User: The target is a DUF4440 domain-containing protein from a Verrucomicrobiota bacterium.

Target sequence: MPSVAAIAIVLRAKYNRAMLKAISFLLALTAAAFAQDSAKDAAQVWNLEKAYWEYVKTNDLEKYRALWYEDFLGWPYVSSAPIRKDHITDWITANTSKGVKLQSYSIEQLAIRVTGYIAINDYRIKADWATSKTAEVRTDALRITHTWIRTHGTWQILGGMSAPVNADGK

Starting nanobody, numbered sequentially along the chain: QVKLEESGGGLVQAGGSLRLSCAASGSISSIIYIGWFRQAPGKEREFVADILATVGSTYYADSVKGRFTIYRDNYKNTVYLQMNSLKPEDTAVYYCNADAFFADGPYWGQGTQVTVSS

Modelled complex:
Amino acid sequence: MPSVAAIAIVLRAKYNRAMLKAISFLLALTAAAFAQDSAKDAAQVWNLEKAYWEYVKTNDLEKYRALWYEDFLGWPYVSSAPIRKDHITDWITANTSKGVKLQSYSIEQLAIRVTGYIAINDYRIKADWATSKTAEVRTDALRITHTWIRTHGTWQILGGMSAPVNADGK
Amino acid sequence: QVKLEESGGGLVQAGGSLRLSCAASGSISSIIYIGWFRQAPGKEREFVADILATVGSTYYADSVKGRFTIYRDNYKNTVYLQMNSLKPEDTAVYYCNADAFFADGPYWGQGTQVTVSS
Repeated sequence: MPSVAAIAIVLRAKYNRAMLKAISFLLALTAAAFAQDSAKDAAQVWNLEKAYWEYVKTNDLEKYRALWYEDFLGWPYVSSAPIRKDHITDWITANTSKGVKLQSYSIEQLAIRVTGYIAINDYRIKADWATSKTAEVRTDALRITHTWIRTHGTWQILGGMSAPVNADGK
Repeated sequence: QVKLEESGGGLVQAGGSLRLSCAASGSISSIIYIGWFRQAPGKEREFVADILATVGSTYYADSVKGRFTIYRDNYKNTVYLQMNSLKPEDTAVYYCNADAFFADGPYWGQGTQVTVSS
């Protein structure tokens, strides 16, 4: 008949294998959940970039400003120095105050990285500006990097930089 | 505030050339874009060319690419529009335009007439 010590050793080994399997299963579930959340977050950030350019197109400055984190610091290509949130609309009003409106745009998504509550994305944009649908078009071609922060389930632009794309597309 | 004064308009034969000048004065350090719009009779004012002040990038309407050149004098705060191979459809009043940070609105010159005869 097996000893109490032999029974205890068998139960301890069985429990350790079952616990290791449960830990491994829980780790796999949490890893899959993180991967799903990161993909969802990446898609949401790209949708917000589209919303950004729609707000520019419709001149909805209130919704445009709502995309920007209160403590934003960035360096757009139109400015000789870094700017805060209080100047993020200046480049839009510089066009609309002279009757120039965004007619169309196209986004080329290049890269995104989501790390917890931070996302960094890079894209190219072509933006066609004109006084009307039939007037001569001014095309801006830019490369943009944004840093986004998620607070209370909402993503907002924390920082970024933009630069013109040169003649060869770089 | 910024003041803009155009010069160099006139009458020219098709295929000819003109150079427009725009002298900027006042609070010019805040300029974002400076350049040119034009308005033909019965048409909307439309973009021609401009310069991004920060890096000097130039932008052109498709109808003028390869024929018009915009450039800036670094010291005199003057923007030039060299217009070559002029066509009758280039006939318009040409306006200098500037946009600036912290400004109450865009700045416009008085306009200079360009007339291209066939």

Model: All structures and binding outcomes discussed here are computed predictions, not measurements.

User: Does changing the nanobody's leucine 52 to alanine improve predicted binding, or is it a liability?

Model: It's a predicted liability. Leu52, in CDR2, rests against the target's Tyr77, and the alanine variant has no reliable modelled pose. A methyl group is probably too short to reach that ring.

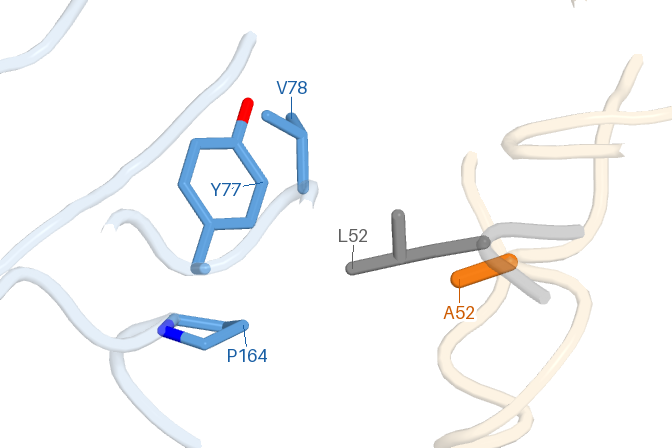
Leucine 52 to alanine near the target's Tyr77, Val78 and Pro164, with the old side chain gray, the new one orange and target residues blue. Only one of the repeated predictions is pictured each time, with dashes for its possible hydrogen bonds; the text counts only contacts that most of the models share.

User: Assess whether serine 30 to threonine damages binding.

Model: It does; predicted binding suffers. Ser30, in CDR1, has no consistent contact with the target, yet adding a methyl group leaves the nanobody's placement uncertain. The contacts don't explain this result.

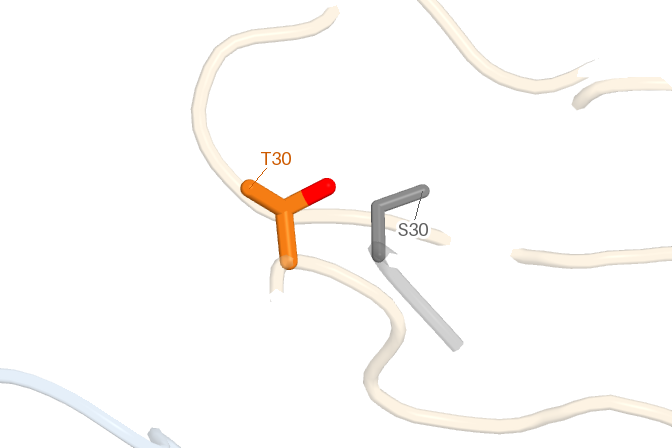
Serine 30 to threonine, with no target residue close enough to be drawn.

User: Would threonine 54 to tyrosine be a gain or a loss?

Model: A predicted loss. Thr54, in CDR2, hydrogen-bonds to the backbone of the target's Tyr77 and lies against Ser79 and Ser80. With tyrosine, no convincing pose emerges. A large ring may not fit so close to this target loop.

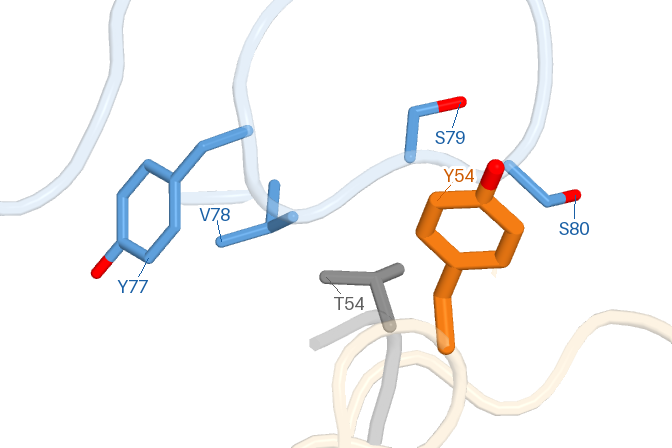
Threonine 54 to tyrosine beside the target's Tyr77, Val78, Ser79 and Ser80.

User: Is it true that aspartate 99 to lysine would leave binding unaffected?

Model: No, binding is expected to drop. Asp99, in CDR3, touches the target's helical Ala94 and forms a salt bridge with its Lys98. The lysine variant cannot be placed with confidence, plausibly because it brings a long, positive side chain up to another positive charge.

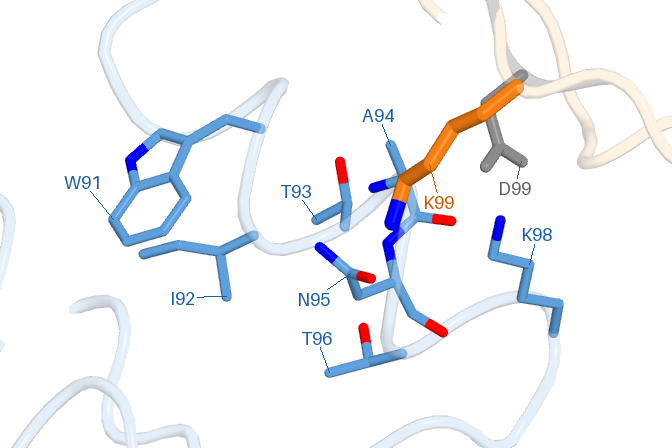
Aspartate 99 to lysine near the target's Thr93, Ala94 and Lys98.

User: Should the tyrosine 59 to threonine variant be considered a downgrade from the running best?

Model: Yes, a predicted downgrade. Tyr59, in CDR2, lies against the target's Arg138, and threonine leaves the pose unresolved. An aromatic ring offers arginine a broad, electron-rich face that a small side chain probably cannot replace.

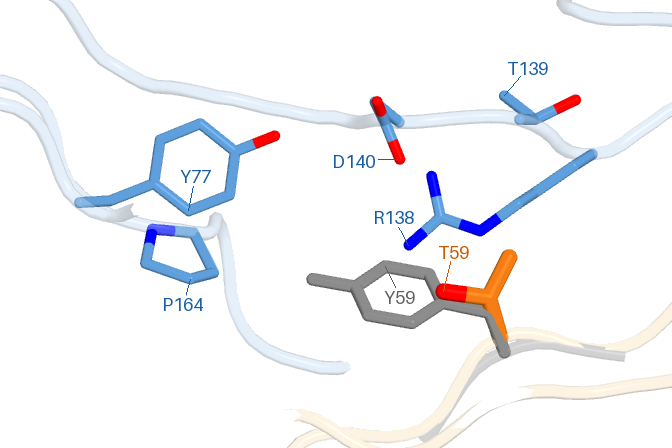
Tyrosine 59 to threonine near the target's Tyr77, Arg138 and Asp140.

User: Does phenylalanine 101 to serine help binding, or is it a liability?

Model: It's a liability in the predictions. Phe101, in CDR3, sits against the target's Ser79 and Asp90, and the serine variant has no dependable pose. The ring likely fills space between that loop and helix. The starting design remains the running best.

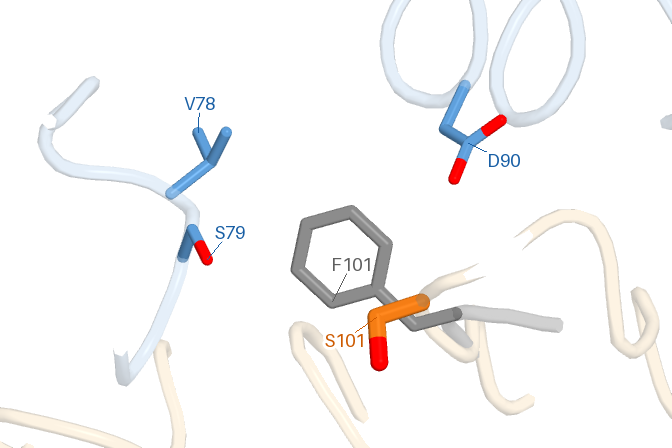
Phenylalanine 101 to serine beside the target's Val78, Ser79 and Asp90.

User: Assess whether serine 57 to tryptophan harms binding.

Model: It doesn't; predicted binding improves. Ser57, in CDR2, only grazes the target's Pro164, whereas tryptophan settles against it. Aromatic rings stack well on proline, which may explain the gain.

Elsewhere, the nanobody's Ser29 gains a backbone hydrogen bond to the target's Ser80. Its framework residues Phe37, Glu44 and Arg45 lose their contacts with the target's Val100, Ser132 and Thr131, respectively. Trp57 is carried forward in the new running best.

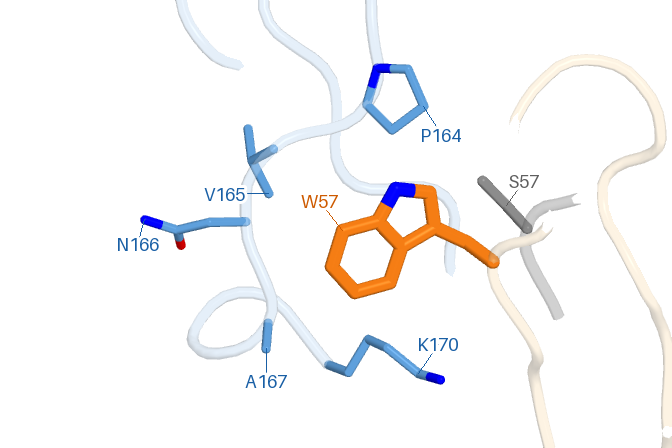
Serine 57 to tryptophan near the target's Pro164, Val165 and Asn166.

User: Would threonine 54 to tryptophan be a gain or a loss?

Model: A large predicted loss. In the running best, Thr54 hydrogen-bonds to the target's Tyr77 backbone and touches Val78 and Ser79. Tryptophan yields no trustworthy pose. As with tyrosine, crowding is the likely cause.

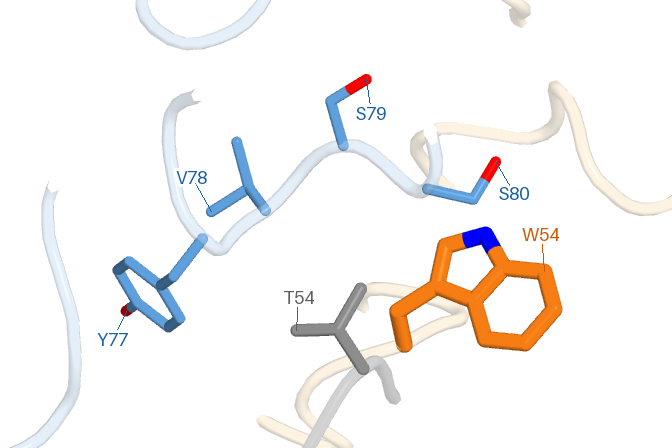
Threonine 54 to tryptophan beside the target's Tyr77, Val78, Ser79 and Ser80.

User: Is it true that proline 106 to tyrosine would leave binding unchanged?

Model: No, modelled binding falls. Pro106, in CDR3, leans on the target's Ser97, and the tyrosine variant's position is uncertain. Proline's rigidity may help shape the loop, or tyrosine may be too large beside the target's helix.

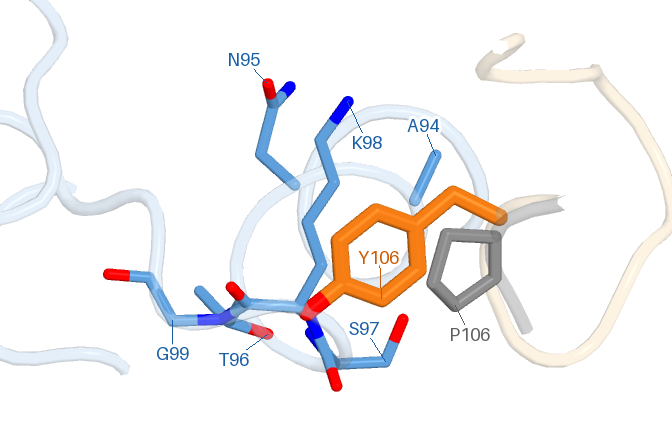
Proline 106 to tyrosine near the target's Ala94, Ser97 and Lys98.

User: Is the tyrosine 33 to arginine variant a downgrade from the running best?

Model: Yes, it is predicted to be a downgrade. Tyr33, in CDR1, only brushes the target's Arg138 in the running best, and arginine gives no settled pose. So light a contact hardly explains the loss, but two positive charges close together could.

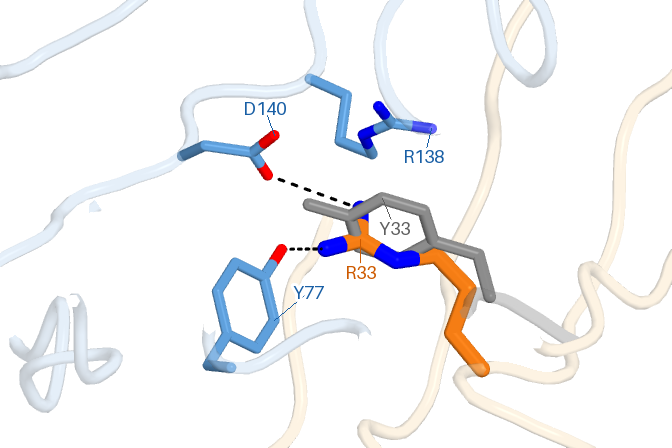
Tyrosine 33 to arginine near the target's Tyr77, Arg138 and Asp140.

User: Does aspartate 99 to asparagine improve binding, or is it a liability?

Model: It greatly improves predicted binding. Asp99 touches the target's Ala94 and pairs with its Lys98. Asn99 keeps the Ala94 contact but trades the salt bridge for a hydrogen bond to the target's Ser97.

Together with the lysine result, this suggests that the site suits a compact, neutral polar group. An amide can both donate and accept hydrogen bonds, and costs less to pull out of water than a charge. Asn99 joins Trp57 in the running best.

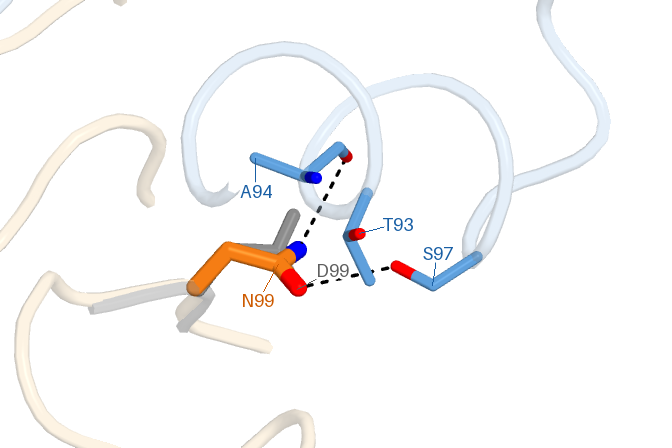
Aspartate 99 to asparagine beside the target's Thr93, Ala94 and Ser97.

User: With Asn99 in place, assess whether threonine 54 to tryptophan damages binding.

Model: It does; predicted binding suffers badly. Thr54 hydrogen-bonds to the target's Tyr77 backbone and contacts Val78, Ser79 and Ser80, while Trp54 touches only Ser80. The larger side chain reaches less of the loop, suggesting that it cannot tuck in.

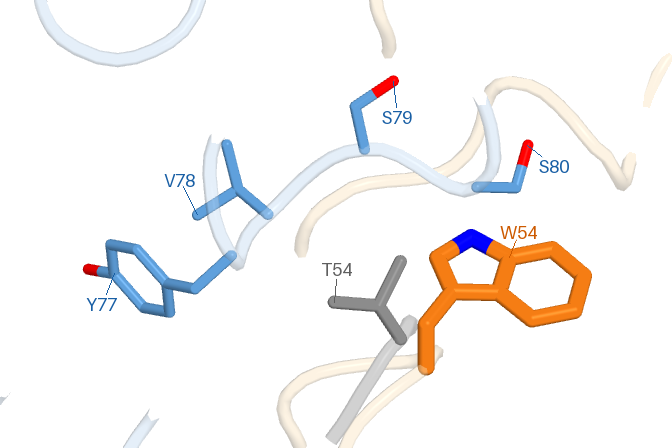
Threonine 54 to tryptophan in the Asn99 design, beside the target's Tyr77, Val78, Ser79 and Ser80.

User: Would leucine 52 to serine be a gain or a loss?

Model: A heavy loss, by prediction. Leu52 now rests on the target's Tyr77 and Val78, and the serine variant finds no clear pose. Like alanine, serine is probably too short, and its hydroxyl does not appear to compensate.

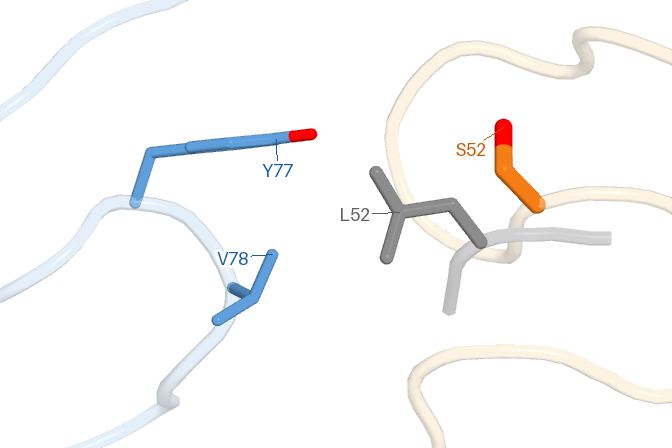
Leucine 52 to serine beside the target's Tyr77 and Val78.

User: Is it true that tyrosine 59 to serine would leave binding unaffected?

Model: No, computed binding drops. Tyr59 lies against the target's Arg138, whereas Ser59 hydrogen-bonds to it. Since threonine also fares worse, the ring's broad contact seems to be worth more than a small side chain's hydroxyl.

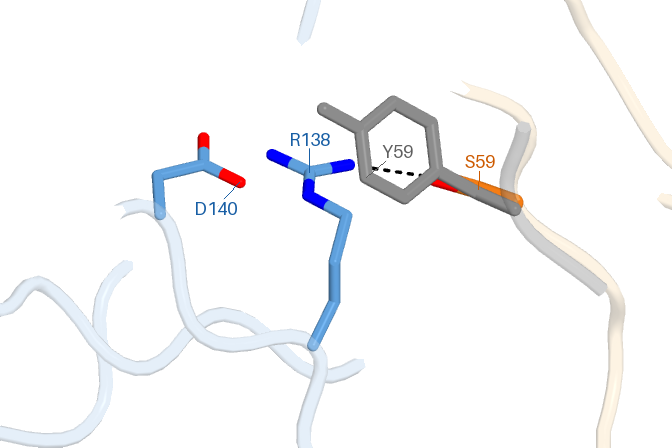
Tyrosine 59 to serine beside the target's Arg138 and Asp140.

User: Should the leucine 52 to asparagine variant be considered a downgrade from the running best?

Model: No, a large predicted upgrade. Leu52's nonpolar contacts with the target's Tyr77 and Val78 give way to a hydrogen bond from Asn52 to Tyr77. Asparagine is close to leucine in length, so it plausibly keeps the reach that alanine and serine lack while adding a polar partner.

The nanobody's Tyr33 also gains contact with the target's Lys98 and Arg138, hydrogen-bonding to the latter, so the benefit may not be purely local. Meanwhile, the nanobody's Ser29 and Thr54 lose their hydrogen bonds to the target's Ser80 and Tyr77, and its Ile32 leaves the target's Asp90. That Thr54 bond therefore looks dispensable. Asn52 is kept.

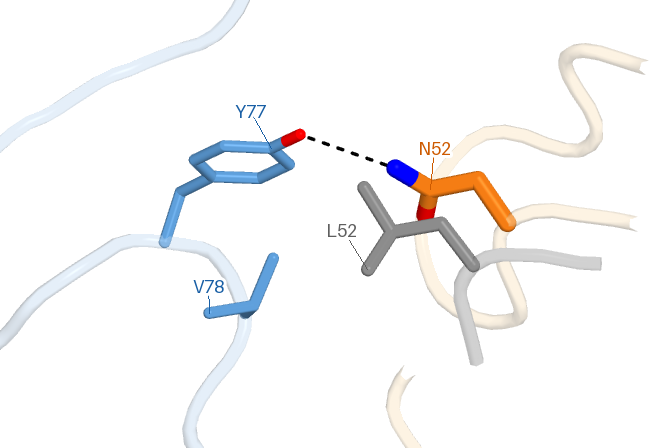
Leucine 52 to asparagine beside the target's Tyr77 and Val78.

User: Which design is best overall?

Model: The one with three replacements: serine 57 to tryptophan, aspartate 99 to asparagine and leucine 52 to asparagine. It is predicted to bind far better than the start, with a confidently modelled interface.

Its sequence is: QVKLEESGGGLVQAGGSLRLSCAASGSISSIIYIGWFRQAPGKEREFVADINATVGWTYYADSVKGRFTIYRDNYKNTVYLQMNSLKPEDTAVYYCNANAFFADGPYWGQGTQVTVSS

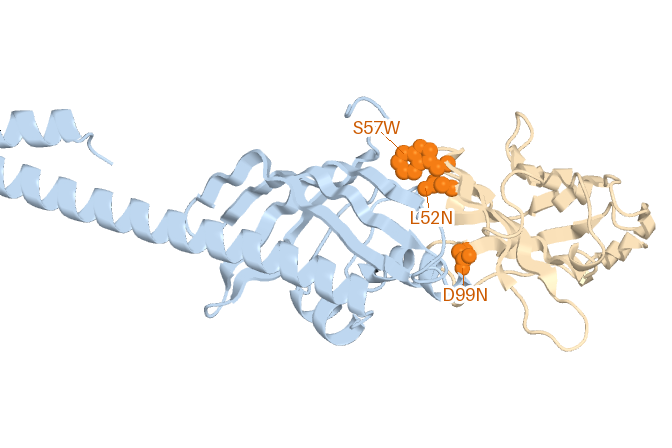
The whole final complex, with the target pale blue, the nanobody pale orange and the side chains that differ from the start as orange spheres.

User: What does this target want from a binder?

Model: The predictions favor compact, neutral amides at two nanobody positions: Asn52, bonding to the target's Tyr77, and Asn99, bonding to its Ser97. Position 54 suits a small residue such as threonine beside the target's Tyr77 loop, and position 106 does better with proline than tyrosine.

Aromatic rings carry much of the remaining modelled interface. The nanobody's Trp57 covers the target's Pro164 and Asp140, Tyr59 lies against Arg138 and Thr131, and Tyr33 spans from the helix at Ala94 to Arg138. Its Phe101 contacts target residues including Val78, Ile83 and His87. The nanobody's Asp50 and Lys65 also form salt bridges with the target's Lys98 and Glu136, though no step tests them.

The predictions disfavor bulky rings at 54, very short side chains at 52, and small replacements for the rings at 59 and 101. They also argue against positive charges at 33 and 99, near the target's Arg138 and Lys98, and, for unclear reasons, threonine at 30.